# Reading a nanobody interface with PilT

The target is the twitching motility protein PilT from Cyanophyceae: MYILNTDILLDVLKGNKQAIAWFSTLTEVPMITYTVFQELMEIVRNQEQVHQMFQFIAPLPIIWPTREESAKASAYYPQCLSYGLGSIDAEIAVCAIERSATLCTLNVKKYQVIPNLKVIKPYGRSVKEKTA

The starting nanobody, numbered sequentially rather than by an antibody scheme, is: QVQLQESGGGLVQAGGSLRLSCAASGSISSSYITTWYRQAPGKQREWVATMLGGGSTYYASSVEGRFTLSRDNAKNTVYLQMNSLKPEDTAVYYCNLMDRRGIYWGQGTQVTVSS

Computed backbone of the complex, before any changes:
Amino acid sequence: MYILNTDILLDVLKGNKQAIAWFSTLTEVPMITYTVFQELMEIVRNQEQVHQMFQFIAPLPIIWPTREESAKASAYYPQCLSYGLGSIDAEIAVCAIERSATLCTLNVKKYQVIPNLKVIKPYGRSVKEKTA
Amino acid sequence: QVQLQESGGGLVQAGGSLRLSCAASGSISSSYITTWYRQAPGKQREWVATMLGGGSTYYASSVEGRFTLSRDNAKNTVYLQMNSLKPEDTAVYYCNLMDRRGIYWGQGTQVTVSS
């Protein structure tokens, strides 16, 4: 089971070819957390972008943290701060750990400090793809 | 259950064209992601093209400018128009469809491009 972080979803939406190629290799439907969904909502600028984003993520299940998971994330947040991580990172980590899921992100080093969290970098972003 | 059927493959001379179809039967959501792959014997499966739920299309560099995706939502069918075919395009072409319930695969259609 994969949970996609915001950076992966943005790369797919922007047409990064490595991101789309990797996304197209998936054998099961990846998930996103509600927090990642909220971050995507903050990025869109107009109704056309909102429509395109909703159409992309519509087939992706959204994880709503359980009350227990939210409590664990709140309790874990002070330790995440000592790693230089925010409250969003604590919630995503708890959701992934509790489901034995693998977090997909380009910034593996950011999350490697979190115990018991499975993290992968699914593709490398080429410098040329940044301009697309 | 959703079932996918690819069609439109065959033998064509280099420089020729084919149009592949990927037709879905059964109940699918109104928003879905469709991907075409190809696999030549003894090689790894290669990504060819993807259409996102909003209709945005993306192509592998090896086919960009030659292949075009389109969709007929009334028929739940996605088309891959393949122009300027090369012998290197010879492969079994597969489509898949991702909706909220799963990822569905067709059985593939053979495309053979002769020199």

All structures and binding effects described here are computed predictions, not measurements.

## CDR2 and CDR3 beside target residues 55 to 61

Under the G54T swap, predicted interaction with the target is strongly favoured over the starting design. Binder Gly54, in CDR2, only grazes target Gln55, whereas threonine rests against both Gln55 and Phe56. Its short, branched side chain probably fills space that glycine leaves empty. Elsewhere, binder Ser31 and Arg100 gain contacts with target Pro59, and binder Trp47 with target Ser24. This variant becomes the template, the best design so far, on which further swaps are made.

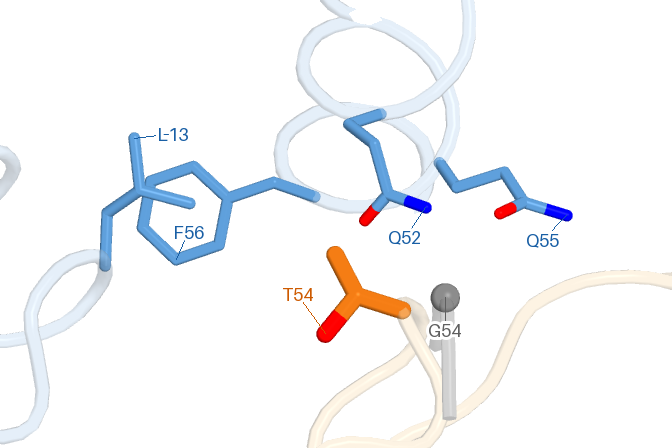
G54T is shown with the old side chain in gray, the new one in orange, and target Leu13, Gln52, Gln55 and Phe56 in blue. Throughout, dashed lines are the polar contacts of just the one model drawn; only those that persist from model to model count as bonds in the text.

As for R100I, in CDR3, the binder is predicted to bind about as well as before. Both residues touch target Pro61 and make a backbone-to-backbone hydrogen bond with target Pro59, a bond that needs no particular side chain. Isoleucine adds packing against Pro59 without evident benefit, so the template keeps Arg100.

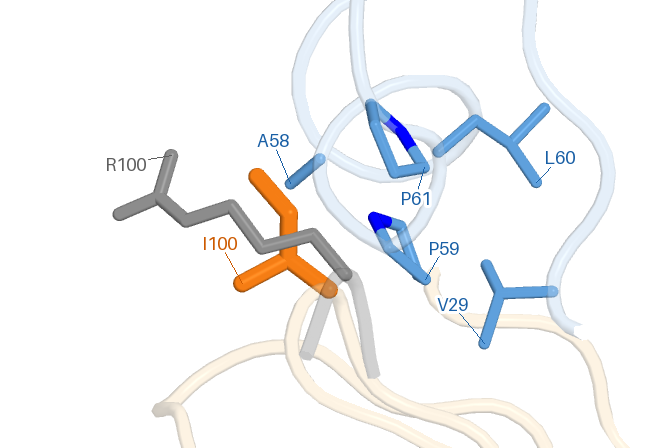
R100I is shown beside target Val29 and residues Ala58 to Pro61.

## Across the three loops

Consider S31K, T35H, Y58T and I103Y together. Relative to the template, predicted affinity falls sharply, and the binder cannot be placed reliably. In the template, binder Ser31 hydrogen-bonds to the backbone of target Gln55, and binder Thr35 skims target Ser24. Binder Tyr58 covers target Gly15 and Ile20, while binder Ile103 lies along target Thr27 to Val29. With so many sites altered, no single swap can be blamed, and none is kept.

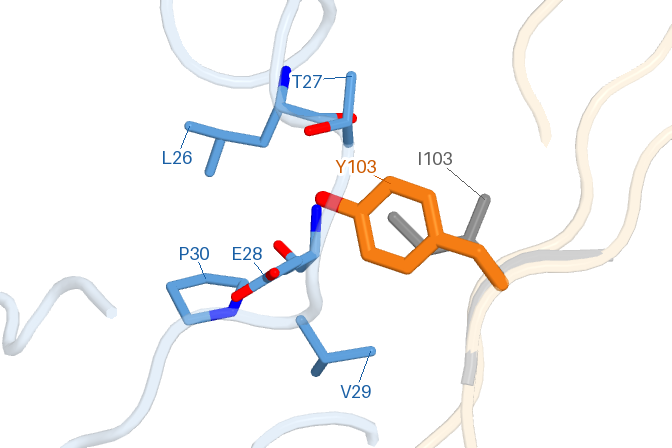
I103Y is laid onto the template's pose beside target Leu26 to Pro30.

Under Y32D, in CDR1, the modelled interaction is essentially unaffected. Binder Tyr32 only brushes target Pro59, and aspartate finds no lasting partner. Binder Ser30 gains a hydrogen bond to target Gln55, while binder Ser31 and Thr54 let go of that residue, and Ser31 also leaves Pro59. This edge of the interface seems able to rearrange at little cost. The template keeps Tyr32.

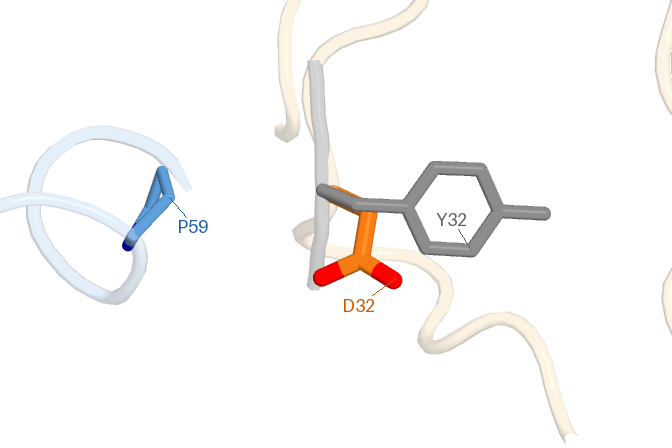
Y32D is shown near target Pro59.

As for G53E, in CDR2, the binder is expected to bind far worse. Binder Gly53 sits just within reach of target Gln55, but the glutamate variant docks differently and hydrogen-bonds to target Tyr34, outside the original site. A long, charged side chain may fit the original arrangement poorly, and a new hydrogen bond means little if the whole binder has moved. The swap is discarded.

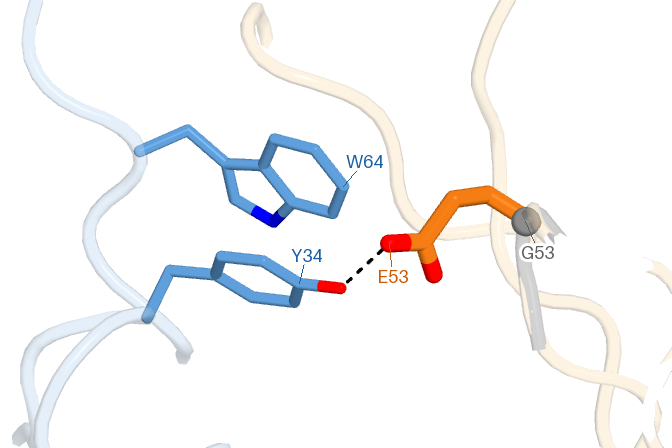
G53E is shown near target Tyr34 and Trp64, with the old binder laid onto the new pose.

Consider S31E, T54Y, R100L and I103H. Computed affinity drops far below the template's, and no dependable pose emerges. The set puts charge and bulk where binder Ser31 and Thr54 meet target Gln55, and a polar ring where binder Ile103 meets target Val29. Since isoleucine is tolerated at binder position 100, leucine seems the least likely culprit, though this trial cannot separate the effects. The template stands.

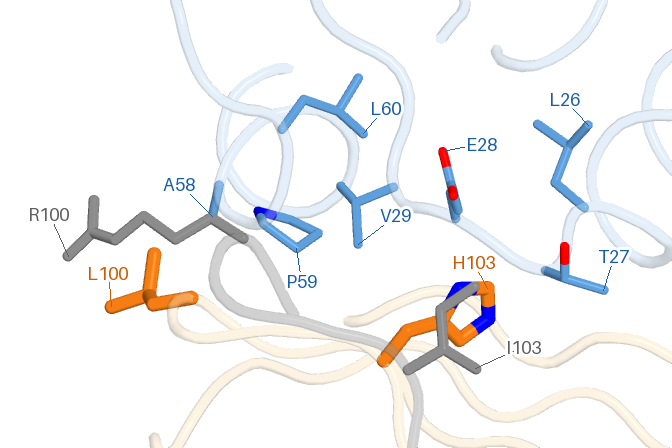
I103H and R100L are shown with target Leu26 to Val29 and Ala58 to Leu60.

## CDR3 and CDR1 around target Phe23 and Val29

Under I103V, predicted interaction is strongly disfavoured. Valine is just one carbon shorter, and both side chains lie against target Thr27, Glu28 and Val29, so the contacts do not explain the loss. Even a conservative swap can be costly, and the template keeps Ile103.

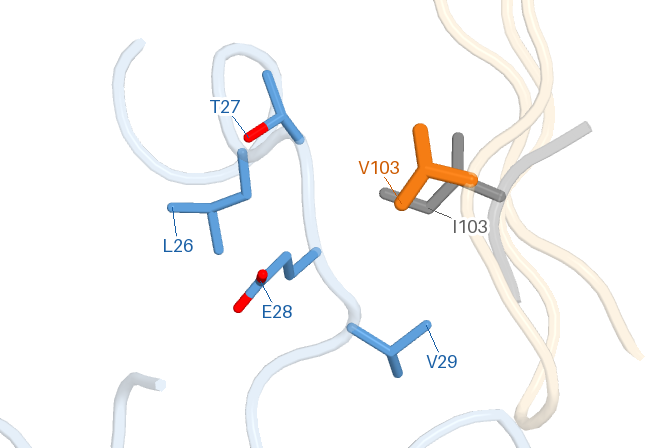
I103V is shown against target Leu26, Thr27, Glu28 and Val29.

As for I33F, M98L, R100I and G102A together, the binder ends up with better predicted binding. In CDR1, Phe33 keeps isoleucine's contacts with target Phe23 and Pro59 and also reaches Phe56, so an aromatic ring now meets both target phenylalanines. In CDR3, Leu98 holds target Phe23 and Val29 as methionine does, but trades Pro30 for Pro59. Binder Ile100 keeps its backbone bond and adds packing on target Pro59, while binder Ala102, like glycine, hardly meets target Val29.

Farther away, binder Trp47 leaves target Ser24 and picks up Lys17, which also gains a hydrogen bond from binder Ser61, and binder Tyr58 reaches target Lys14. Fuller coverage of the hydrophobic patch is a plausible reason for the gain, but the credit belongs to the set. All four swaps enter the template.

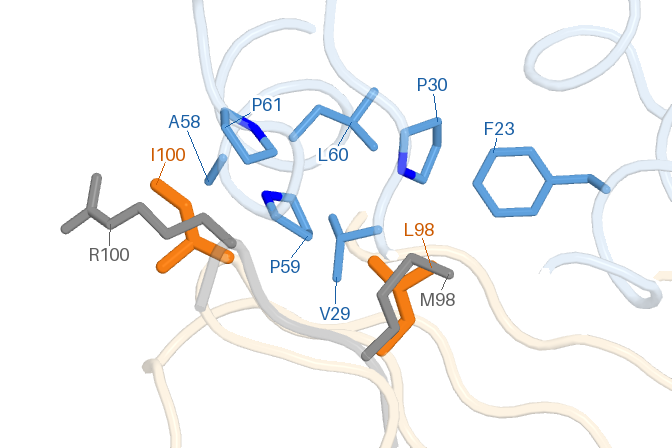
R100I and M98L are shown with target Phe23, Val29, Pro30 and Ala58 to Pro61.

Consider L98Q. Relative to the new template, predicted affinity is greatly lowered. Binder Leu98 sits among target Phe23, Val29 and Pro59, all nonpolar. With glutamine the binder shifts to another pose, where this residue hydrogen-bonds to the backbone of target Ala58 and touches Ile62. The oily patch probably suits leucine or methionine but cannot repay an amide for the water it sheds. Leu98 stays.

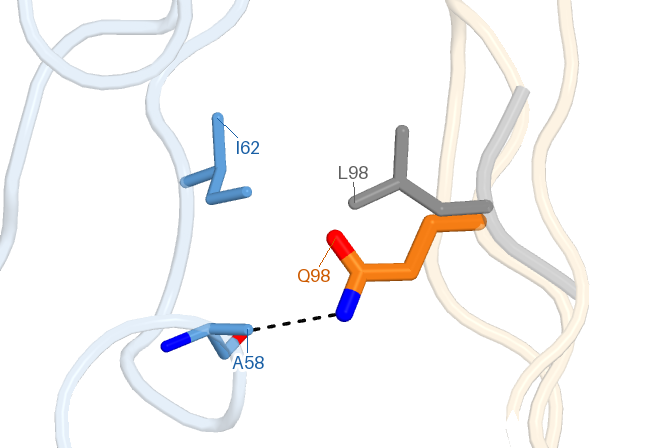
L98Q is shown near target Ala58 and Ile62, with the old binder laid onto the new pose.

## Around target Gln55 and Leu13 to Gly15

Under the combination S31Y, G53H, T54N and Y58I, modelled interaction is heavily disfavoured, leaving no trustworthy pose. The small binder residues Ser31, Gly53 and Thr54 cluster around target Gln55, where two new rings may cause crowding. Isoleucine also lacks the ring and hydroxyl of binder Tyr58, which now hydrogen-bonds to the backbone of target Leu13 and covers Lys14, Gly15 and Ile20. Any of these changes could contribute, and none carries forward.

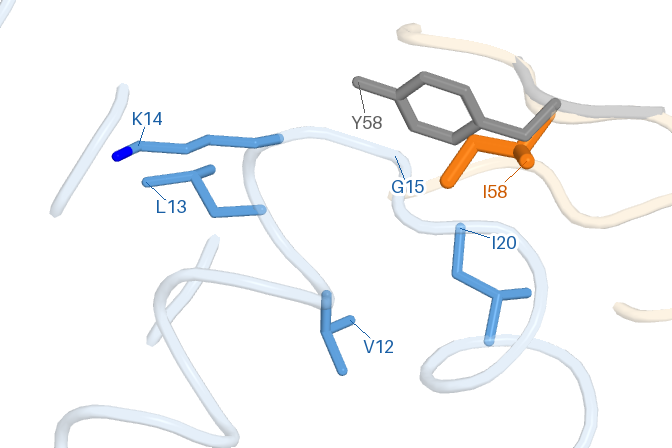
Y58I is laid onto the template's pose beside target Val12 to Gly15 and Ile20.

As for T54K, the binder is predicted to bind much worse. Binder Thr54 nestles against target Gln52, Gln55 and Phe56, whereas lysine abandons them for target Leu13. Binder Ser31 also loses target Pro59, and binder Tyr58 loses target Lys14. Read alongside G54T, this suggests a niche that glycine underfills and that a long, charged chain cannot settle into. The template keeps Thr54.

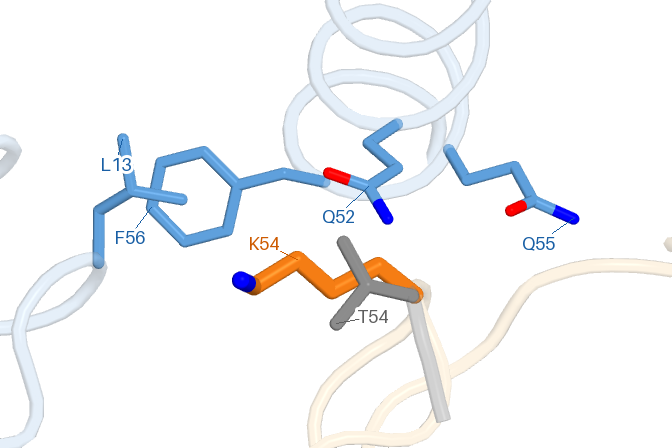
T54K is shown with target Leu13, Gln52, Gln55 and Phe56.

Consider S31D, Y58D, D99E and I103P. Expected affinity is far lower than the template's, and the binder's placement is uncertain. Binder Asp99 only skirts target Val29 and Pro59, but the other three residues are well engaged. The aspartates bring charge to Ser31's site at target Gln55 and remove Tyr58's broad ring, while proline may distort CDR3 beside target Leu26 to Val29. These remain possibilities rather than isolated causes, and the set is dropped.

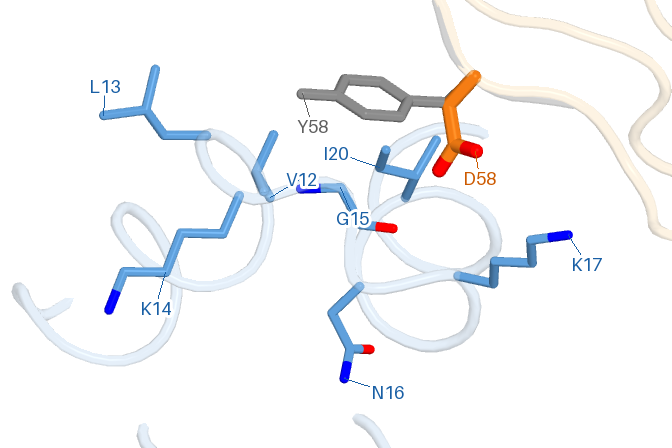
Y58D is laid onto the template's pose beside target Val12 to Lys17 and Ile20.

## CDR1 and CDR2 over target Phe56 and Pro59

Under F33P, computed interaction is strongly disfavoured. Binder Phe33 spans target Phe23, Phe56 and Pro59, but proline reaches only Pro59. Binder Ser31 also loses its bond to the backbone of target Gln55 and its contact with Pro59, and new contacts from binder Tyr32, Trp47 and Leu52 do not compensate. Uncovering the target phenylalanines is a likely cost, perhaps compounded by backbone strain. Phe33 stays.

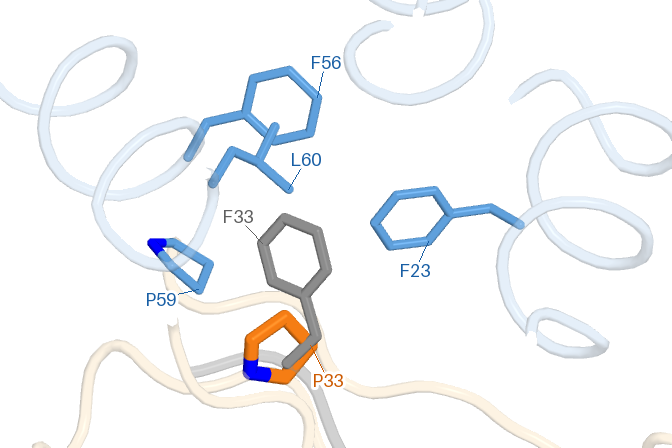
F33P is shown with target Phe23, Phe56, Pro59 and Leu60.

As for G53P, the binder comes out with better predicted binding. Where glycine scarcely meets target Gln55, proline lies against Gln55, Phe56 and Pro59. Its compact, nonpolar ring seems to fit where glutamate does not, and may also stiffen CDR2. Binder Phe33 gains target Leu60, although binder Ser31, Leu98 and Ile103 lose contacts with the target's Gln55 backbone, Pro59 and Val29, respectively. Pro53 joins the template.

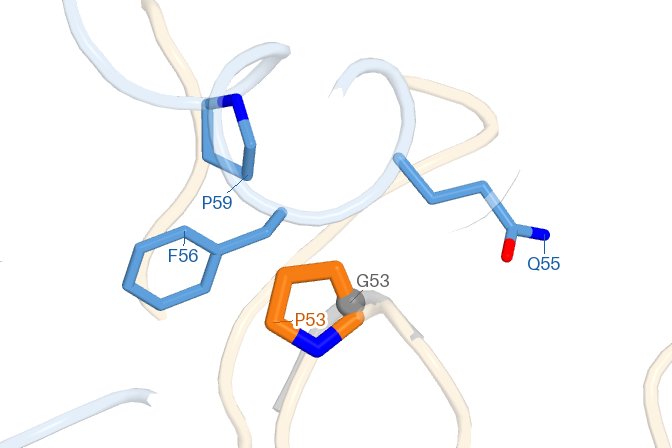
G53P is shown with target Gln55, Phe56 and Pro59.

Consider F33I, which restores the starting residue. Relative to the template, predicted affinity is lowered. Isoleucine retains target Phe23 and Pro59 but misses Phe56 and Leu60, while binder Leu98 regains target Pro59 and binder Ser31 loses it. This trial isolates one of the four swaps adopted together and suggests that, at least alongside Pro53, the reach of the aromatic ring matters. The template keeps Phe33.

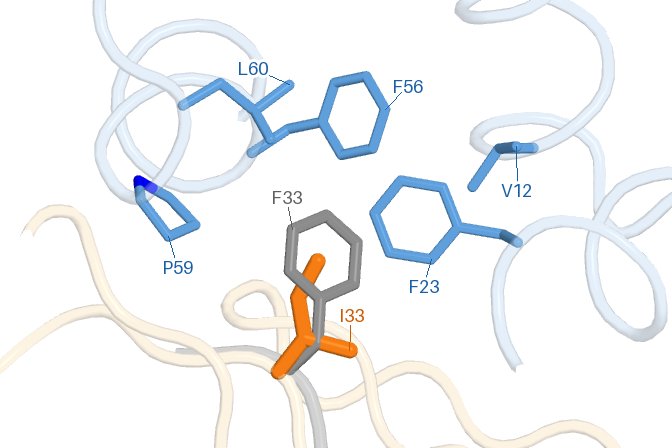
F33I is shown with target Val12, Phe23, Phe56, Pro59 and Leu60.

Under Y32E, F33I, T35R and T54H together, predicted interaction is greatly disfavoured. Binder Glu32 has no stable partner, while binder Arg35 goes beyond threonine's light touch on target Ser24, packing against it and hydrogen-bonding to the backbones of target Phe23 and Leu26. However, binder Ile33 again misses target Phe56 and Leu60, and binder His54 trades target Gln52 and Phe56 for Gln55. The added hydrogen bonds apparently cannot offset thinner packing around Phe56, though each swap's share is unknown. The template is unchanged.

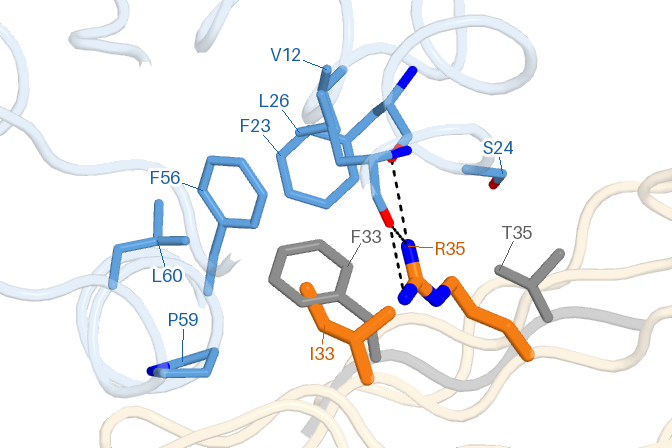
F33I and T35R are shown with target residues including Phe23, Ser24, Leu26, Phe56 and Pro59.

## The whole interface

The best design carries I33F, G53P, G54T, M98L, R100I and G102A. Its interface is modelled with confidence, and it is predicted to bind far better than the starting nanobody.

Its sequence is: QVQLQESGGGLVQAGGSLRLSCAASGSISSSYFTTWYRQAPGKQREWVATMLPTGSTYYASSVEGRFTLSRDNAKNTVYLQMNSLKPEDTAVYYCNLLDIRAIYWGQGTQVTVSS

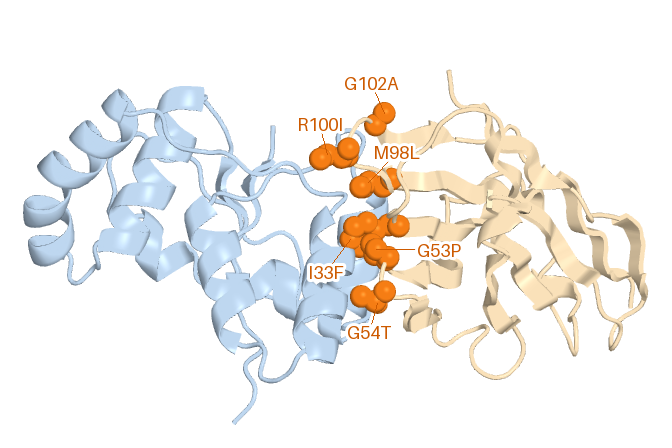
The final complex is shown with the target in pale blue, the binder in pale orange and the side chains that differ from the start as orange spheres.

The predictions favour close, largely nonpolar coverage of target Phe23, Phe56 and Pro59. On the binder, that means an aromatic ring at 33, a compact proline at 53, a short threonine at 54 and a hydrophobic chain at 98. Isoleucine is strongly preferred to valine at 103. Positions 32 and 100 appear more forgiving, and Ala102 is never tested alone.

The favoured designs also keep binder Tyr58 against target Leu13 to Gly15, binder Trp47 over target Ile20, binder Tyr37 hydrogen-bonded to target Ser24, and binder Glu64 in a salt bridge with target Lys17, though no trial isolates these contacts. The predictions argue against long, charged side chains at binder positions 53 and 54, a polar amide at 98, proline at 33, and giving up hydrophobic packing for extra hydrogen bonds.